User: The target is an S-adenosylmethionine decarboxylase proenzyme from an Armatimonadota bacterium, and the binder is an antibody Fv.

Target: MPTQSTTPINGKGVGRQLIMECWECNDKIYSREAIEEALREAVRRANATLLATYVHEFEPYGVSAVAVNAESHIFIHTWPEMGYIAFDAFTCGDHAIPEEAARVIKEVFQPRRVKTYELLRGHWP

Starting design: VH: QVQLQQPGAELVKPGASVKLSCKASGYTFKINLMHWVKQRPGRGLEWIGRILPEKGYIKYNEKFKSKATLTVDKPSSTAYMQLSSLTSEDSAVYYCARLTVSKAFALAYWGQGTTVTVSS VL: QAVVTQESALTTSPGETVTLTCRSSTGAITTSDYVNWVQEKPDHLFTGLIGGTTNRLPGVPARFSGSLIGNKAALTITGAQTEDEAIYFCALIHGSDWVFGGGTKLTVL

Here is the predicted structure of the unmutated complex.
Amino acid sequence: MPTQSTTPINGKGVGRQLIMECWECNDKIYSREAIEEALREAVRRANATLLATYVHEFEPYGVSAVAVNAESHIFIHTWPEMGYIAFDAFTCGDHAIPEEAARVIKEVFQPRRVKTYELLRGHWP
Amino acid sequence: QVQLQQPGAELVKPGASVKLSCKASGYTFKINLMHWVKQRPGRGLEWIGRILPEKGYIKYNEKFKSKATLTVDKPSSTAYMQLSSLTSEDSAVYYCARLTVSKAFALAYWGQGTTVTVSS
Amino acid sequence: QAVVTQESALTTSPGETVTLTCRSSTGAITTSDYVNWVQEKPDHLFTGLIGGTTNRLPGVPARFSGSLIGNKAALTITGAQTEDEAIYFCALIHGSDWVFGGGTKLTVL
């Protein structure tokens, strides 16, 4: 599993946004309940503080799920018919671990192909 | 009520192919995953693969990728599995099963199975 | 690859409580494994009982329940009946594949 780290620079940024593309996910991707449970566990594993969730189911399938955290957010969007999850976690603060949230998604849905990107947010050039 | 109808038996020769059918009723066929499972005595149950009828998207167990071909006929709500290059190892009972994803993520409904006998 | 292990056979009596277990070679089973329990009665009659580890399917008698016990998934039949004599399989997803246990033959005498 690739691990991305941030390097401290002059003037800390606001946070980190981890973006993860998951393809060839297992059939749990069809379950609203599995997506919502994974979202809540992702918040917990990231050491984030959950403030609110919203889950929208599309017909005939597909879920958009968001957790608003004190540290920002975690989003999960699914295209079950493609076996695809669009995931991102934006976290502020030194205590939050967005890589653990991403690990939860991989553990639950077991994608065979994963791409991960990291953005450093709030840095003035 | 959900029903999955399969023929009871198929007798086939080694080296031939057979196409097994599973006619579904009582639910919306095209948006629900259809799974196929092999049962041999002493070998338990083996998952072969599944298909999403609406788009024809298929996942195979790698072990069966060169043996099985999954298709559907949406107008008749029928799923098919073709087994090719038959050997005695292919003699088994083959089931179709519908995955439910609402409330209870489960292989809830099963066909009665088709017994395939590959005679030498 | 993943191996799912179940007791090969168990015997109980009508009215007794019996628990069948399901263990994965890849580690502890958790709520995220979404364990299935399926019943096979004579002449290849398969019926789903439990999905999502704990969720009883519609029409399944209340005496059947799914749970986690330690590192294993469990199917408990509270007050077993003679018609519960069957083979019970657990299944879970490992990677993209469904993996079935070897099945537990339950005898009710």

How does it sit?

Model: All structures and binding changes here come from a prediction model's scoring, not from experiments. Numbering is sequential along each chain; residues marked heavy or light are the antibody's, and the rest are the target's.

Heavy R50 forms a salt bridge with D27, heavy F105 lies against D27, K28 and S31, and heavy I31 covers P60 and Y61. Light T31 and light Y34 hydrogen-bond to E37. Each step is compared with the parent, the best design so far.

User: What comes of heavy K59Y and F105R with light S32W and S96D?

Model: The variant ranks far worse. It has no reliable pose, so we cannot tell which mutation disturbs the fit.

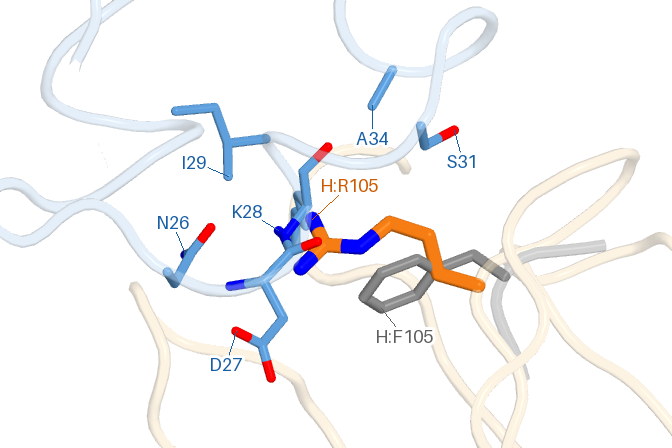
Heavy F105R, overlaid on the parent's pose near D27, K28 and S31, with the old side chain gray, the new orange and target residues blue. These views use one predicted model apiece and draw its polar contacts as dashes; the text follows the consensus of the predictions, so the two can differ.

User: And light D33Y with S96D?

Model: Predicted affinity is much lower, again without a dependable pose. Both original residues only graze the target, so their contacts do not explain the drop.

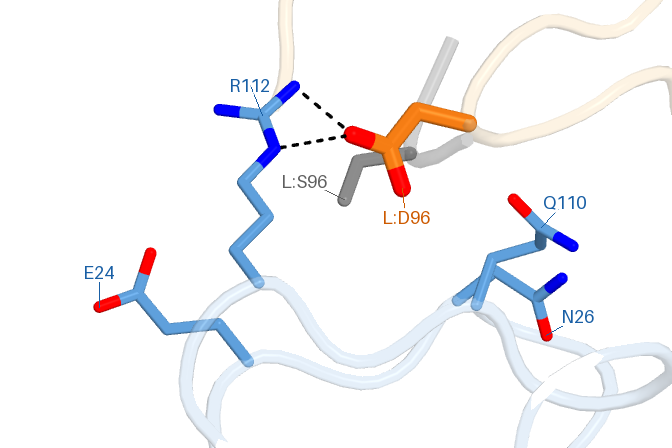
Light S96D beside E24, N26, Q110 and R112.

User: What about light S32L and S96T?

Model: This pair ranks far better and becomes the parent. Light L32 keeps the backbone hydrogen bond to K28 and adds packing against E37, E41 and V108. Light T96 rests on N26 and hydrogen-bonds to R112, both of which serine merely brushed. Light Y34 loses its packing on K28, but the larger side chains probably fill space that the serines left empty.

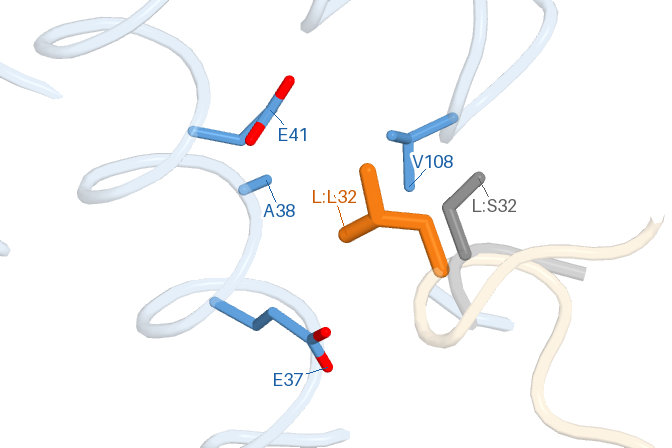
Light S32L with E37, A38, E41 and V108.

User: How do heavy R50K, K59Y and L99W fare with light D97S?

Model: The calculation strongly disfavors them and finds no convincing pose. Lysine may not reproduce heavy R50's salt bridge to D27, though any of the four could be responsible.

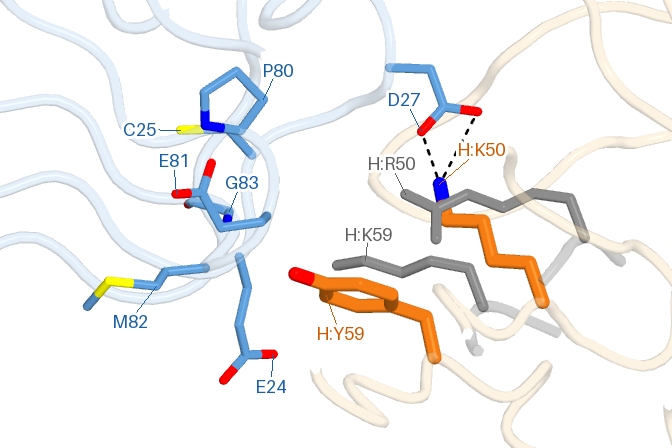
Heavy K59Y and R50K near C25, D27 and E81.

User: Next, heavy I31V and L52D with light T31K and I93P?

Model: These are superior by the score and are carried forward as the parent. Heavy L52 lay against E81; the aspartate instead packs against and hydrogen-bonds to Y30 and Y61, whose hydroxyls suit a carboxylate. Heavy V31 adds Y30 to its P60 and Y61 contacts. Light K31 turns a hydrogen bond with E37 into a salt bridge, while light P93 stays against N26 and K28.

Heavy V101 and heavy K103 also gain backbone hydrogen bonds to S31 and E33, although the bonds from heavy E54 to Y61 and light G95 to N26 go. The credit belongs to the set.

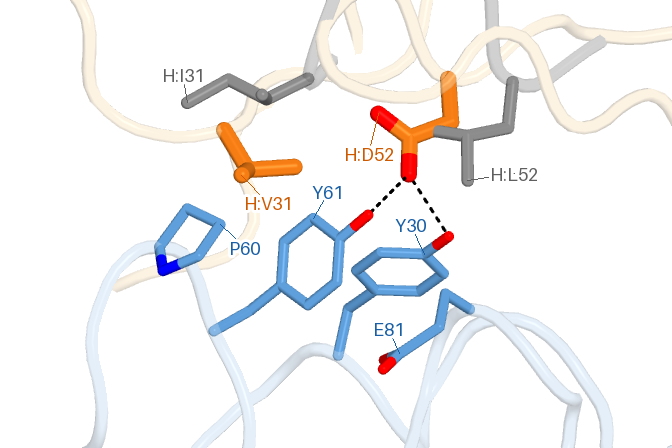
Heavy L52D and I31V with Y30, P60, Y61 and E81.

User: What does heavy D52I with light P93S do?

Model: It is predicted to be highly deleterious. Isoleucine still touches Y30 but cannot make aspartate's two hydrogen bonds, and light S93 gives up proline's packing on N26 and K28. Either loss could matter.

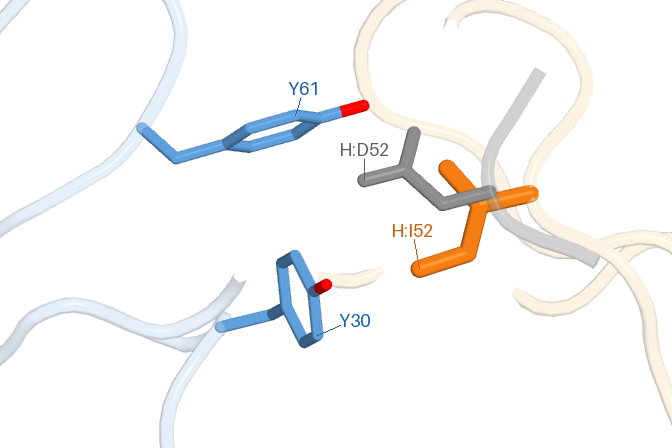
Heavy D52I beside Y30 and Y61.

User: And heavy Y57F, K59R and S102G with light P93G?

Model: They rank far worse. Heavy F57 still meets E81, and heavy position 102 stays peripheral. However, heavy R59 loses the lysine's bond to the C25 backbone and the salt bridge it makes with D27 in this parent. Light G93 has no lasting contact, and light K31's salt bridge disappears.

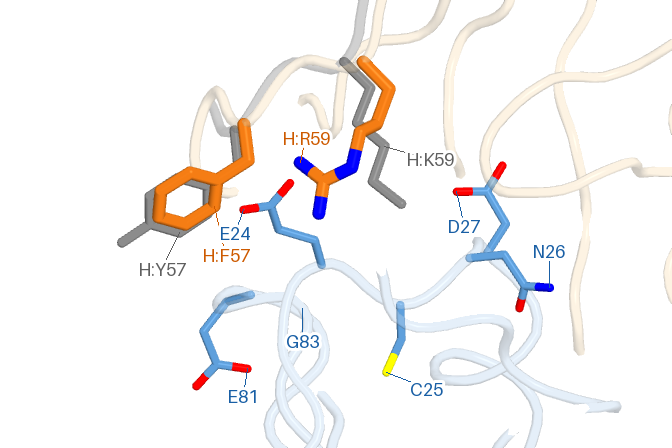
Heavy K59R and Y57F near C25, D27 and E81.

User: How about heavy L99M with light H94V?

Model: The pair is far inferior by the score. Neither position has much target contact before or after. The backbone bonds to S31 and E33 vanish, which suggests an indirect effect on loop shape.

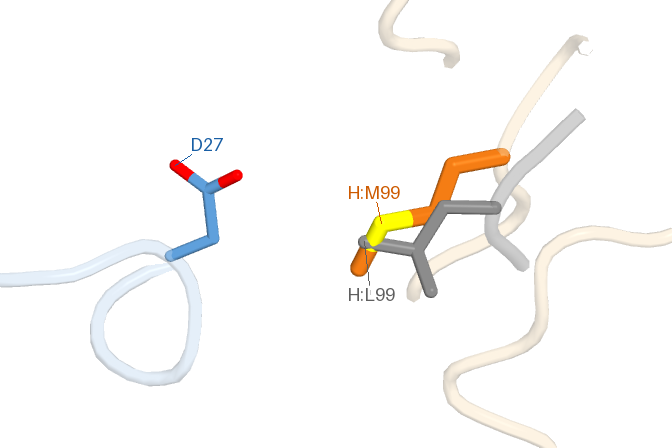
Heavy L99M next to D27.

User: What happens with heavy K59R and F105D?

Model: Predicted affinity falls sharply. Arginine keeps the C25 backbone bond but misses the D27 salt bridge. Heavy D105 abandons the ring's contacts with D27, K28 and S31, plausibly because a small acid covers little surface and is repelled by D27.

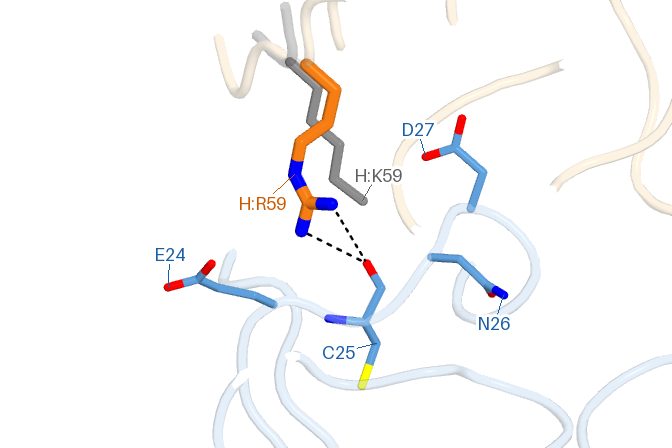
Heavy K59R with E24, C25, N26 and D27.

User: Heavy Y57F and F105L, together with light K31T and L32N?

Model: The result ranks much worse, with no trustworthy pose. Threonine cannot form a salt bridge with E37, and asparagine is a polar substitute for the leucine against V108, but neither effect can be separated from the heavy-chain mutations.

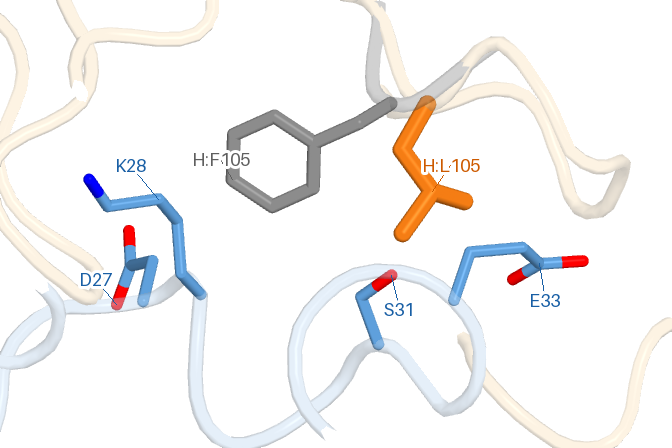
Heavy F105L, overlaid on the parent's pose near D27, K28, S31 and E33.

User: What of heavy V31R and F105M with light L32I and D33E?

Model: These are heavily disfavored by the calculation, and the pose is uncertain. Three well-packed side chains change shape at once, which may be more than the interface accommodates.

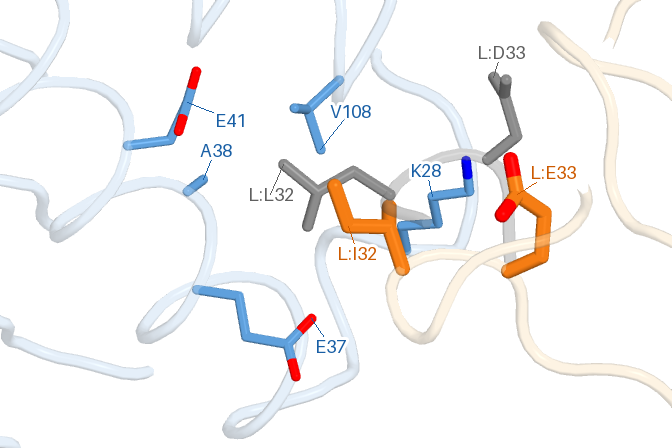
Light L32I and D33E near K28, E37, E41 and V108.

User: And heavy V31I and M34L with light L32F and T96S?

Model: This ranks worse. Light F32 retains leucine's contacts, and heavy position 34 stays off the target. But heavy I31 leaves Y30 and only skims P60 and Y61, light S96 loses threonine's packing on E24 and R112, and light K31's salt bridge breaks. A looser fit is the likely cause.

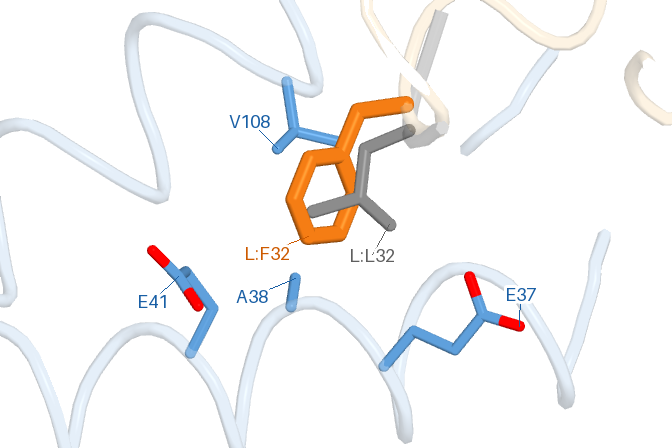
Light L32F with E37, A38, E41 and V108.

User: How does heavy K55N with light D33S compare?

Model: It is predicted to be neutral, so the parent stays. Heavy N55 gains a hydrogen bond to Y61, which lysine hardly reached, and light S33 grazes K28 as aspartate did. An extra bond need not improve the ranking.

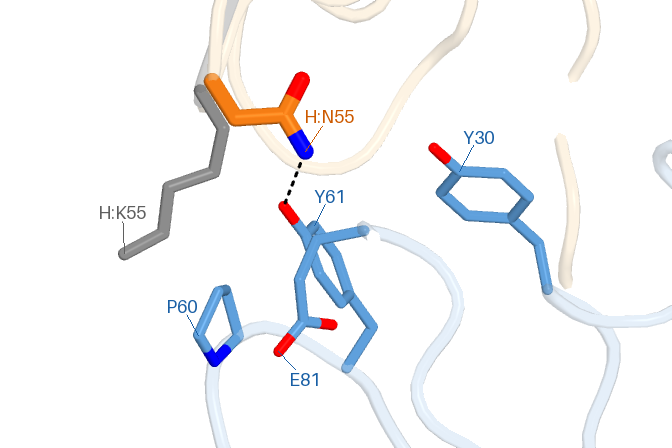
Heavy K55N near Y30, P60, Y61 and E81.

User: What about heavy L33Y, K59N and F105L with light Y34F?

Model: Predicted affinity is far lower, and no firm pose emerges. In the parent, light Y34 hydrogen-bonds to E37 and the A34 backbone, and phenylalanine lacks its hydroxyl. That is one possible cause, since the other three mutations all alter contacts with D27.

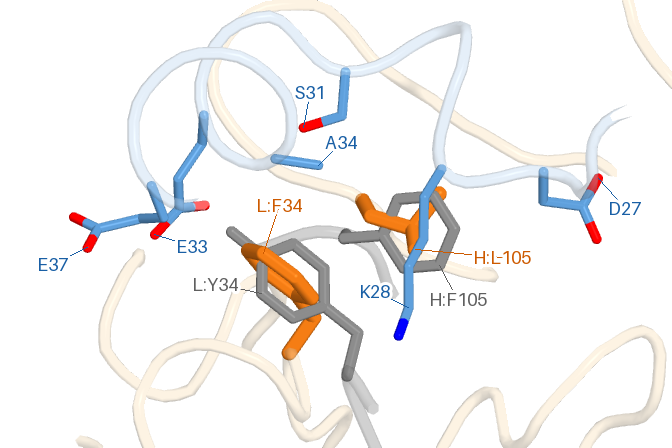
Light Y34F and heavy F105L near D27, K28, A34 and E37.

User: And heavy S102R with light G95P?

Model: They are much inferior by the score. Heavy R102 forms salt bridges with E57 and E59, where serine only brushed E33. Light P95 packs on Q110, its backbone bond shifting from there to N26. Heavy V101's bond to S31 and light P93's packing on N26 are lost, so the new contacts may come at the expense of loop fit.

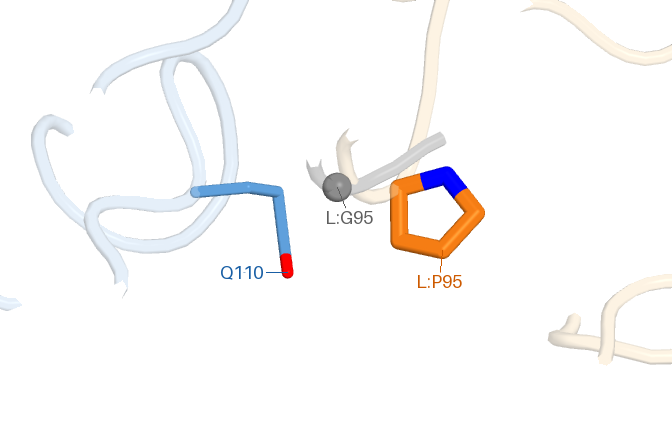
Light G95P beside Q110.

User: What do heavy E54W and light W98K do?

Model: They are predicted to be strongly deleterious. Heavy W54 touches P60 and Y61 just as glutamate did. Light K98 loses tryptophan's hydrogen bond to D27 and finds no stable partner despite its positive charge. The backbone bonds to S31 and E33 and the E37 salt bridge also go.

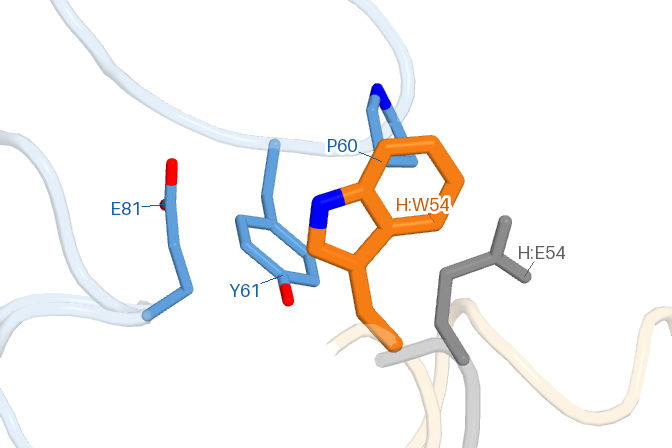
Heavy E54W with P60, Y61 and E81.

User: And heavy Y57K with F105E?

Model: This variant ranks far worse. Heavy K57 scarcely reaches E81, which tyrosine packed against. Heavy E105 loses the ring's contacts, as aspartate did, again suggesting that an acid is ill suited beside D27.

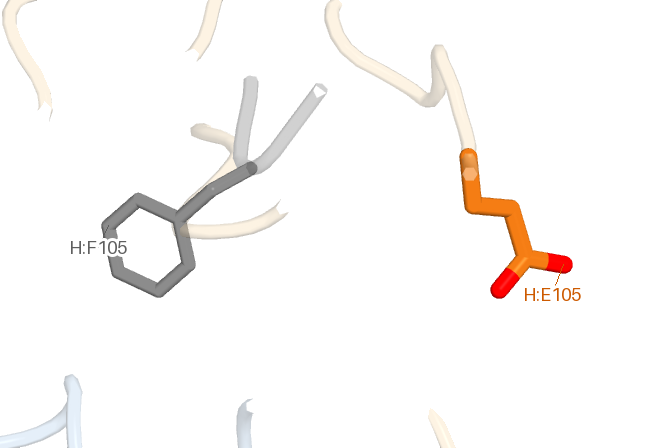
Heavy F105E, with the parent overlaid on the new pose and no target residue close enough to draw.

User: Which design is best overall, and what does this target want?

Model: The best carries heavy I31V and L52D with light T31K, S32L, I93P and S96T. It ranks far better than the start, and its predicted interface is confident.

Final design: VH: QVQLQQPGAELVKPGASVKLSCKASGYTFKVNLMHWVKQRPGRGLEWIGRIDPEKGYIKYNEKFKSKATLTVDKPSSTAYMQLSSLTSEDSAVYYCARLTVSKAFALAYWGQGTTVTVSS VL: QAVVTQESALTTSPGETVTLTCRSSTGAITKLDYVNWVQEKPDHLFTGLIGGTTNRLPGVPARFSGSLIGNKAALTITGAQTEDEAIYFCALPHGTDWVFGGGTKLTVL

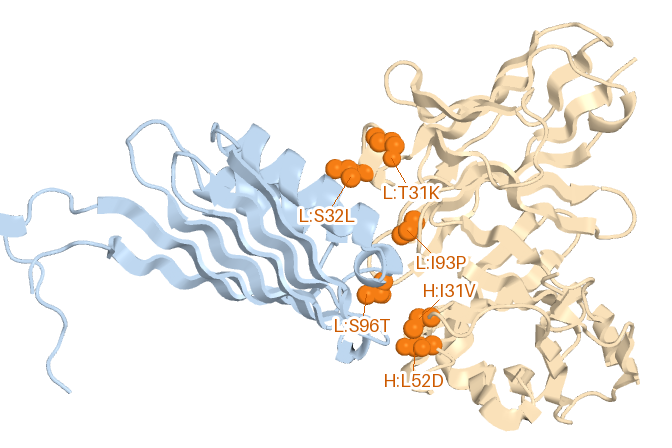
The final complex, with the target pale blue, the binder pale orange and side chains that differ from the start as orange spheres.

The predictions favor surrounding D27 with the positive charges of heavy R50 and K59, a hydrogen bond from light W98, and packing from heavy L33 and F105. Y30 and Y61 suit a small hydrophobic residue at heavy 31 and a hydrogen-bonding aspartate at heavy 52. Around E37, the favored arrangement is lysine at light 31, leucine at light 32 and tyrosine at light 34. Light P93 and T96 supply compact packing near N26 and R112.

The predictions disfavor variants that replace heavy F105 or K59, shrink light P93, put aspartate at light 96, or lose the heavy-chain backbone bonds to S31 and E33. Since every step combines mutations, these preferences for individual positions remain inferences.